An arginine juts from a helix in the middle of this site, with an aspartate one turn along and more charged side chains all around. The surface belongs to an NAD(P)H oxidoreductase from Actinomycetes, possibly a single domain of it, and the binder is an antibody Fv made of a heavy and a light variable domain.

Target sequence: MATALLVVAHHRADSLTAHIADRARVRLEKDGRTVDVLDLHAEGFDPRMTVADEPDWGDRDKTYSAEVRAHMRRIDAADLIVVVFPVWWYGLPAVLKGWIDRVWNYGFAYGRPPARLGGKRMLWLALAGQSREEYAGHGLGDASPTS

Starting design: VH: EVKLEESGGGLVQPGGSMKLSCAASGFNFSGSSMDWVRQSPEKGLEWVAEILSGSPSGAIHYAESVKGRFTVSRDDSKSSVYLQMNSLRAEDTGIYYCSGKSLQYWGQGTLVTVSA VL: QVVLTQSPGIMSASPGEKVTITCSASSSVYLMYWFQQKPGTSPKLWIYSTSNLASGVPARFRGSGSGTSYSLTISRMEAEDAATYYCQQFYGDYATFGGGTKLEIK

Co-folded model of the target and the binder:
Amino acid sequence: MATALLVVAHHRADSLTAHIADRARVRLEKDGRTVDVLDLHAEGFDPRMTVADEPDWGDRDKTYSAEVRAHMRRIDAADLIVVVFPVWWYGLPAVLKGWIDRVWNYGFAYGRPPARLGGKRMLWLALAGQSREEYAGHGLGDASPTS
Amino acid sequence: EVKLEESGGGLVQPGGSMKLSCAASGFNFSGSSMDWVRQSPEKGLEWVAEILSGSPSGAIHYAESVKGRFTVSRDDSKSSVYLQMNSLRAEDTGIYYCSGKSLQYWGQGTLVTVSA
Amino acid sequence: QVVLTQSPGIMSASPGEKVTITCSASSSVYLMYWFQQKPGTSPKLWIYSTSNLASGVPARFRGSGSGTSYSLTISRMEAEDAATYYCQQFYGDYATFGGGTKLEIK
């Protein structure tokens, strides 16, 4: 089953970000994918890192918070993760950065989102005063340039 | 085609041990969570253990009823997940399912009977 | 320790009837999942993340709810929908299943 996780990071439901996310959802569904929509603001995601959710790569028995575990399950269930967000001050919105920090921990090694993460395909739709950025090996519709 | 095939079930005495195996194919095993879920007439479906992929985390968790007695593990190079069951009790009797990708995929199950 | 209580335990519906199965959680959960199981087969993921239909699930199915109250609805019952349905959650506990609702065709 081809499942996409569509992550939306904007505080307003009537934003351009939300509109683009909805267009992406429709496109993904037309392509035969089941789409899980994760609207970080609407779901009340807490972006703050906590001691309970600090990664411990040496302890595979560590219990993460219920919220983090739920998000890990949604990520795990997807073959494609599409992230739609505005660029604030040349960076990610705070809620999105917090999601990556608490849930992925090391998903962003540097300032560029990876095209693959944990064996999953990633597509980043950054909305700024310039063209959208896309990072993918296989894309939603027309893929970003390869290599 | 996704396939999950459990093996290793059978009859075992209380206090005994048993190791279940599950061979997977047809999906991105290393990027997916794996779970063990059991089913009995008395308790219905009962989640037993999870082992998430190595990214975002390789977290491992157990149901309280099996904690300290069961150990889940995975070998991504063999696309396999295992359940080591120790100190078995009669209430551990049931069909044990291997499930993958956050319970999207299910095997046919293997019967474990714990009886004197 | 989130306990999921399904209601009803058993029900029957005629073809074309609207069916609603409920799942009540002992404490607030984030998302609800639903599984369909027919005799002699493994459970199948039917609805995930509360409201999303799994691949191949007919559009007559709908999932809804939040907090402690969730439901699975069939807009028009068909004979093939006769099965046992389980709700399941990952959030407030590691994972728990409801006791199941056996849905029979009249």

Numbering runs sequentially along each chain and follows no antibody convention. Every structure and binding effect described here is computed, and none is measured.

In the starting model, that arginine, target Arg73, forms salt bridges with heavy Asp35 and Glu50 and rests against light Phe90. Heavy Ser33 and Ser102 hydrogen-bond to it and to target Asp76. The light chain covers the earlier turns of the helix and reaches across to a strand bearing target Thr34 and Asp36. Each candidate is built on the current lead, initially the starting design, and is compared with it.

## Candidate 1: heavy K101N

Heavy K101N is predicted to weaken binding sharply. Lys101, in CDR-H3, lies against target Ala77 and Ala78 at the end of the helix and forms a salt bridge with target Asp79. Asparagine is shorter and neutral, so it probably supplies neither the reach nor the charge for that pairing. The variant has no reliable pose in which to check this, and the swap is dropped.

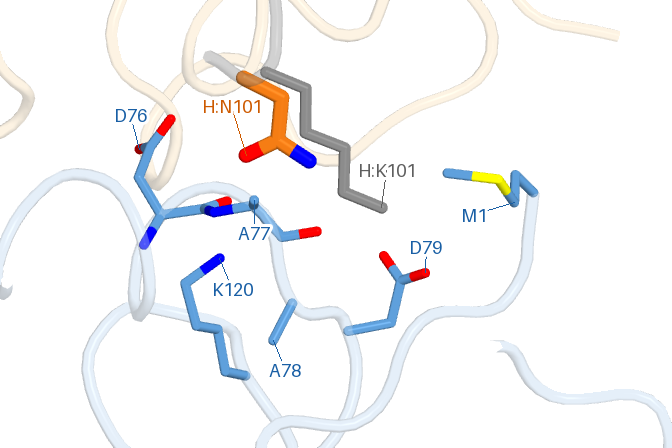
Heavy K101N laid onto the earlier design's pose, with the old side chain in gray, the new one in orange, and target residues including Ala77, Ala78 and Asp79 in blue. The close-ups each come from a single predicted structure, whose polar contacts are dashed; the discussion ignores those that don't recur across predictions.

## Candidate 2: heavy Q104F + light N52K

With heavy Q104F + light N52K, the Fv is expected to be a much weaker binder. Heavy Gln104, in CDR-H3, touches target Met1 and hydrogen-bonds to the backbone of target Ala77, while light Asn52, in CDR-L2, hydrogen-bonds to target Asp36. A phenylalanine side chain cannot make the glutamine's bond, and lysine may be too long to replace the asparagine despite its complementary charge. The new complex is too uncertain to read, and neither swap can be blamed alone. Both are discarded.

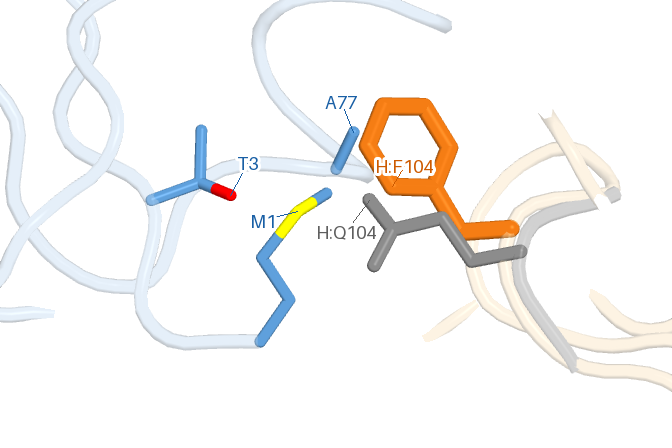
Heavy Q104F beside target Met1, Thr3 and Ala77.

## Candidate 3: heavy N28L + light L31Y

The pair heavy N28L + light L31Y is predicted to be highly damaging. Heavy Asn28, in CDR-H1, only grazes target Gly118 and Gly119, whereas light Leu31, in CDR-L1, sits against target Arg74. Tyrosine might crowd that arginine, and leucine offers nothing polar to the glycines' backbone. Without a trustworthy pose or separate swaps, the cause stays open. The current lead is unchanged.

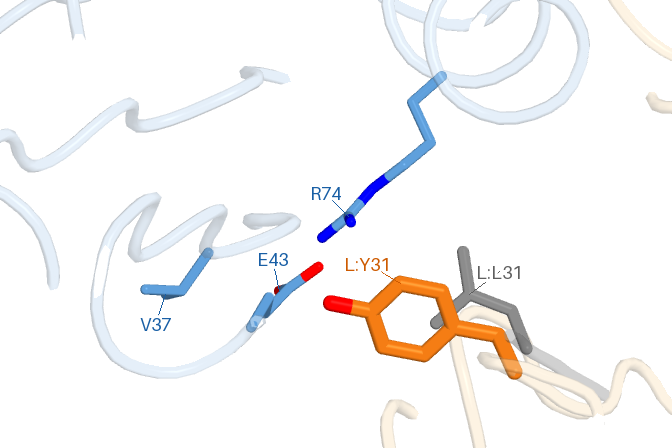
Light L31Y laid onto the earlier design's pose, near target Val37, Glu43 and Arg74.

## Candidate 4: light F90Y

The candidate carrying light F90Y is predicted to bind worse. Phe90, in CDR-L3, presses its ring against target Arg73. Tyrosine adds only a hydroxyl, but the closely surrounded arginine may leave that group without room or a partner. This is inferred from the old contacts, since the variant cannot be placed with confidence. Phenylalanine stays.

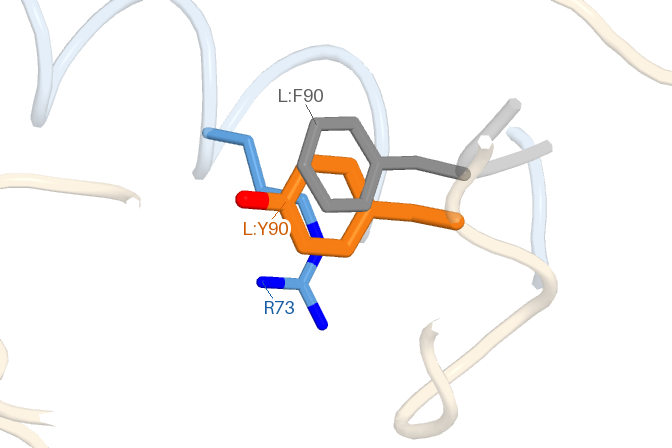
Light F90Y next to target Arg73.

## Candidate 5: light Y94R

Light Y94R is predicted to be very harmful. Tyr94, also in CDR-L3, merely brushes target Arg69, so there is little direct contact to lose. No dependable pose emerges, but repulsion between the incoming arginine and the target's own is a plausible cause. The swap is set aside.

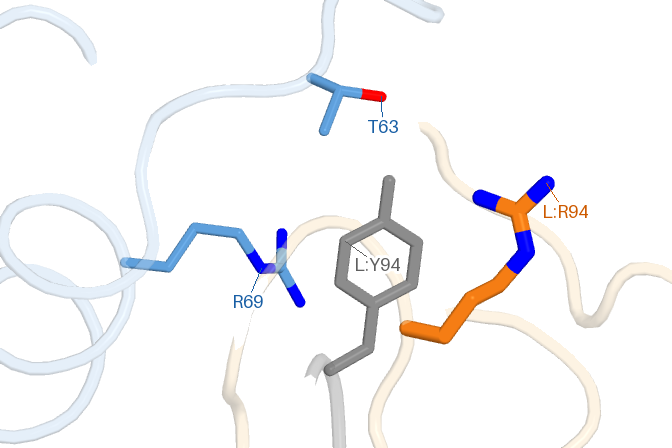
Light Y94R with target Thr63 and Arg69.

## Candidate 6: heavy K101N + Q104F

Combined, heavy K101N + Q104F are predicted to weaken binding greatly. They remove the CDR-H3 side chains that pair with target Asp79 and bond to the backbone of target Ala77, and the model settles on no convincing alternative arrangement. K101N gives a large predicted loss by itself, so this says little about Q104F except that it brings no rescue. Neither is kept.

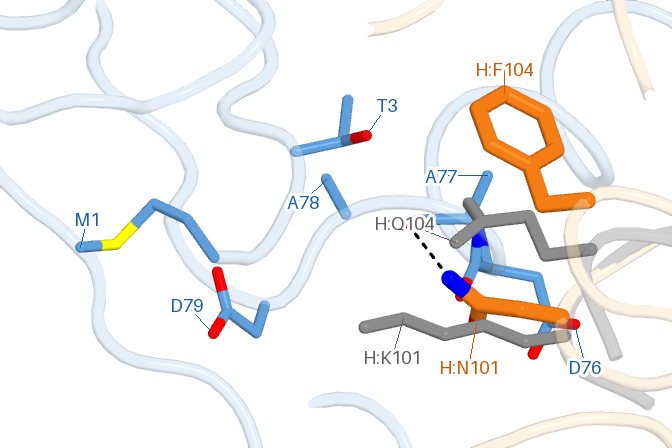
Heavy K101N + Q104F among target residues including Met1, Thr3, Ala77 and Asp79.

## Candidate 7: heavy K101N + light Y94K

An Fv with heavy K101N + light Y94K is predicted to bind far worse. The lysine facing target Asp79 is again gone, and a new one replaces the tyrosine that skims target Arg69. An attraction may thus be traded for a repulsion, although the pose is unresolved and the share of Y94K is unknown. The starting design remains the current lead.

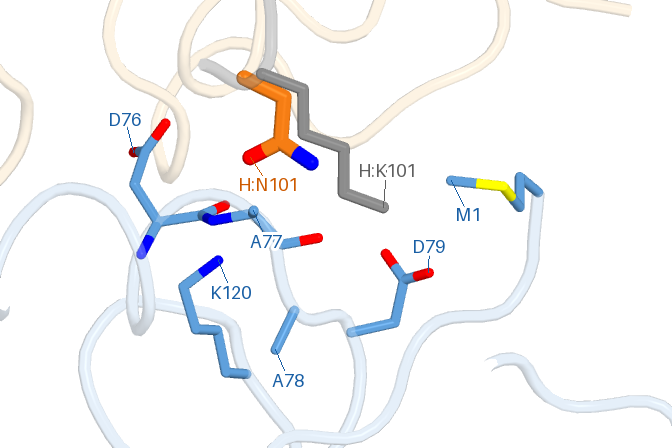
Heavy K101N laid onto the earlier design's pose, with target residues including Asp76, Ala77, Asp79 and Lys120.

## Candidate 8: heavy S53F

Heavy S53F is predicted to strengthen binding. Ser53, in CDR-H2, hardly reaches target Asp76, while the phenylalanine lies against both that residue and target Phe108. The gain probably comes from covering nonpolar surface that serine leaves open, including an aromatic partner. Elsewhere, light Tyr30 gains a hydrogen bond to target Glu43, heavy Glu50 loses its packing against target Arg73, and heavy Tyr105 loses its bond to the backbone of target Met1. This candidate becomes the current lead.

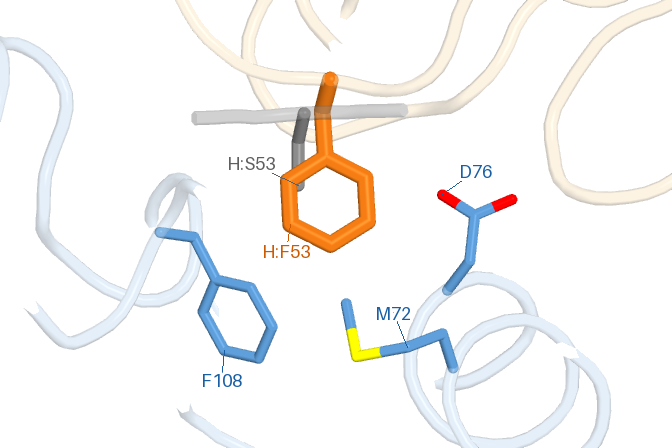
Heavy S53F beside target Met72, Asp76 and Phe108.

## Candidate 9: light D93G

Light D93G is predicted to be tolerated, with binding about the same. In the current lead, Asp93 of CDR-L3 hydrogen-bonds through its backbone to target Arg69. Glycine loses that bond and keeps only faint contact with target Ala66 and Arg69, which suggests that neither the bond nor the acidic side chain contributes much. With no clear gain, the swap is not carried forward.

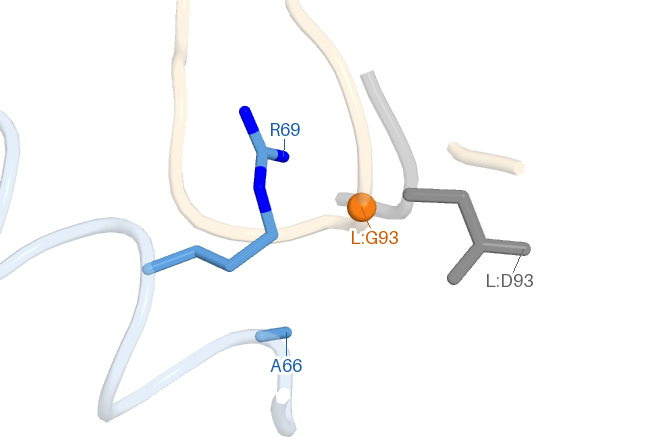
Light D93G near target Ala66 and Arg69.

## Candidate 10: light G92P

The swap light G92P is predicted to be harmless, leaving binding essentially level. Glycine and proline alike just skim target Ala66 and Arg69 from CDR-L3. Light Asp93 loses its backbone bond to target Arg69, while light Tyr30 picks up a hydrogen bond to target Arg74. The loop appears to accept a stiffer residue, and these small shifts may cancel. The current lead keeps its glycine.

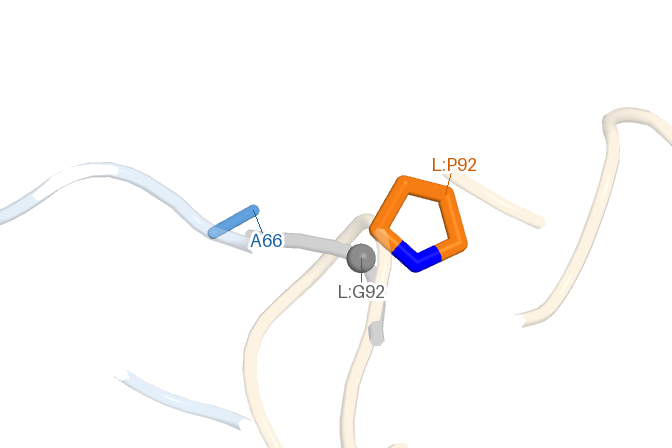
Light G92P next to target Ala66.

## Candidate 11: heavy D35Y

With heavy D35Y, the design is expected to be a weaker binder. Asp35, in CDR-H1, forms a salt bridge with target Arg73, whereas tyrosine makes only glancing contact with target Asp76. Heavy Ser102 also loses a hydrogen bond to target Arg73, and light Asp93 its bond to target Arg69. New backbone hydrogen bonds, from heavy Pro56 to target Arg60 and from light Phe90 to target Arg73, apparently cannot make up for removing a countercharge from the enclosed arginine. Aspartate is retained.

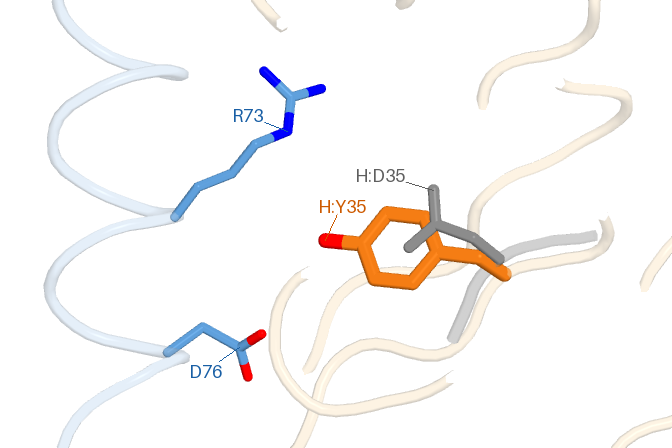
Heavy D35Y with target Arg73 and Asp76.

## Candidate 12: heavy S57N + light Y94F

Together, heavy S57N + light Y94F are predicted to be advantageous. Heavy Ser57, in CDR-H2, has no lasting contact with the target, and asparagine just reaches target Arg60. Light Phe94 settles against target Thr63 and Arg69, where tyrosine only brushes the arginine, and heavy His61 gains packing against target Asp61. Removing the hydroxyl may let the ring sit closer, but neither swap is tested alone, so the credit belongs to the pair. Both join heavy S53F in the current lead.

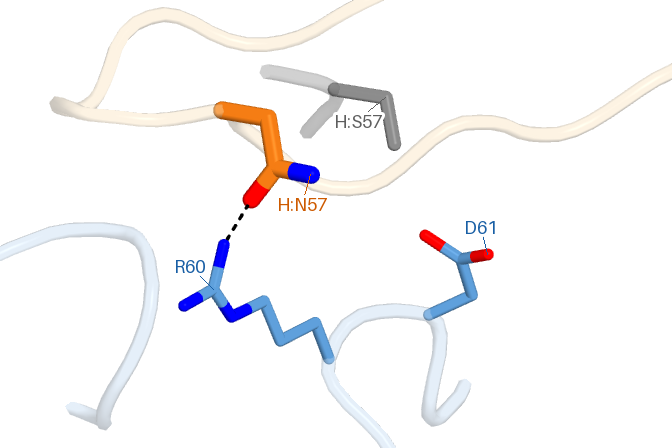
Heavy S57N near target Arg60 and Asp61.

## Candidate 13: light S49K

Light S49K is predicted to be severely damaging. Ser49, in CDR-L2, hydrogen-bonds to target Asp36. Lysine could in principle form a salt bridge there, yet the variant yields no credible pose. A gap that serine already spans is probably too tight for so long a side chain, and nearby target Arg74 may repel it. The swap is dropped.

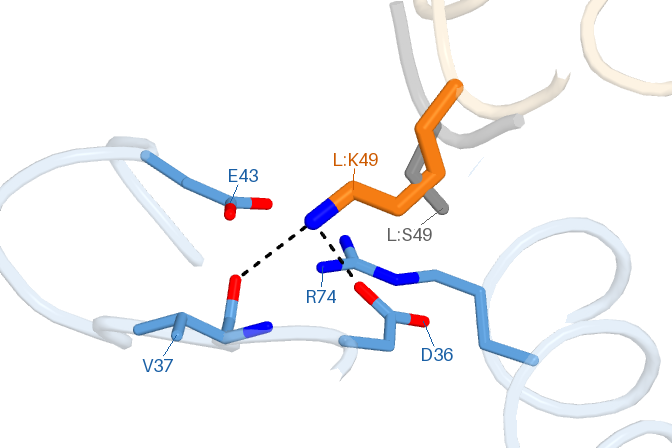
Light S49K among target Asp36, Val37, Glu43 and Arg74.

## Candidate 14: heavy L52D

Heavy L52D is predicted to be helpful. Leu52, in CDR-H2, lies against target Met72 and Arg73 in the starting design but only grazes Met72 in the current lead, and aspartate does no more. The direct contacts therefore do not explain the gain, though an extra negative charge may suit this arginine-rich helix.

Hydrogen bonds seen at the start return, from heavy Ser33 to target Arg73 and from light Asn52 to target Asp36. Packing is lost between heavy Phe53 and target Asp76, heavy His61 and target Asp61, and light Tyr91 and target Ala70. The swap is carried forward.

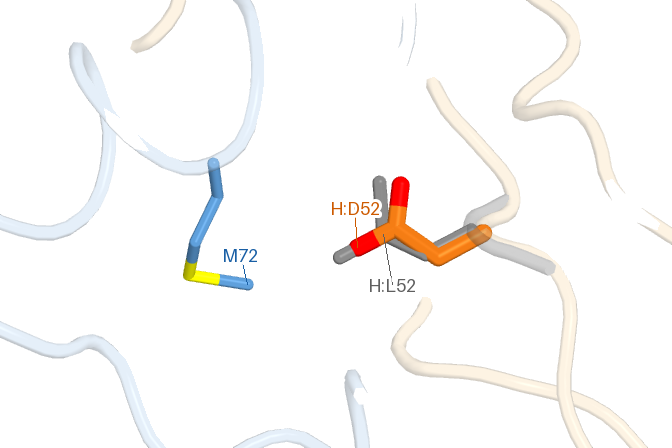
Heavy L52D beside target Met72.

## The resulting design

Candidate 14 is the best overall. It carries heavy L52D + S53F + S57N and light Y94F, has a confidently modelled interface, and is expected to be a much stronger binder than the starting design.

Final sequence: VH: EVKLEESGGGLVQPGGSMKLSCAASGFNFSGSSMDWVRQSPEKGLEWVAEIDFGSPNGAIHYAESVKGRFTVSRDDSKSSVYLQMNSLRAEDTGIYYCSGKSLQYWGQGTLVTVSA VL: QVVLTQSPGIMSASPGEKVTITCSASSSVYLMYWFQQKPGTSPKLWIYSTSNLASGVPARFRGSGSGTSYSLTISRMEAEDAATYYCQQFYGDFATFGGGTKLEIK

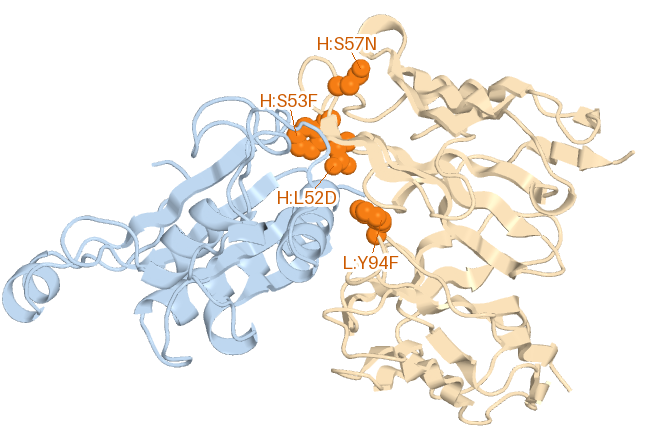
The whole final complex, with the target in pale blue, the binder in pale orange and the side chains that differ from the start as orange spheres.

## What this target wants

The predictions favor an acidic, hydrogen-bonding cradle for target Arg73: carboxylates at heavy 35 and 50, phenylalanine at light 90, and serines at heavy 33 and 102 that also engage target Asp76. On the flanks, they favor lysine at heavy 101 for target Asp79 and a small polar residue at light 49 for target Asp36. Heavy Gln104 and light Tyr30, Leu31 and Asn52 add modelled contacts, though none is tested alone.

Around this polar core, aromatic packing is favored. Heavy Phe53 finishes against target Phe108, Leu117 and Gly118, and light Phe94, introduced alongside heavy Asn57, covers target Thr63 and Arg69. Aspartate is preferred to leucine at heavy 52 for reasons that remain unclear, while light 92 and 93 allow some variation.

The predictions argue against removing the charge at heavy 35 or 101, adding a hydroxyl at light 90, or placing arginine at light 94 beside target Arg69. They also disfavor lysine at light 49, where fit appears to matter more than a complementary charge.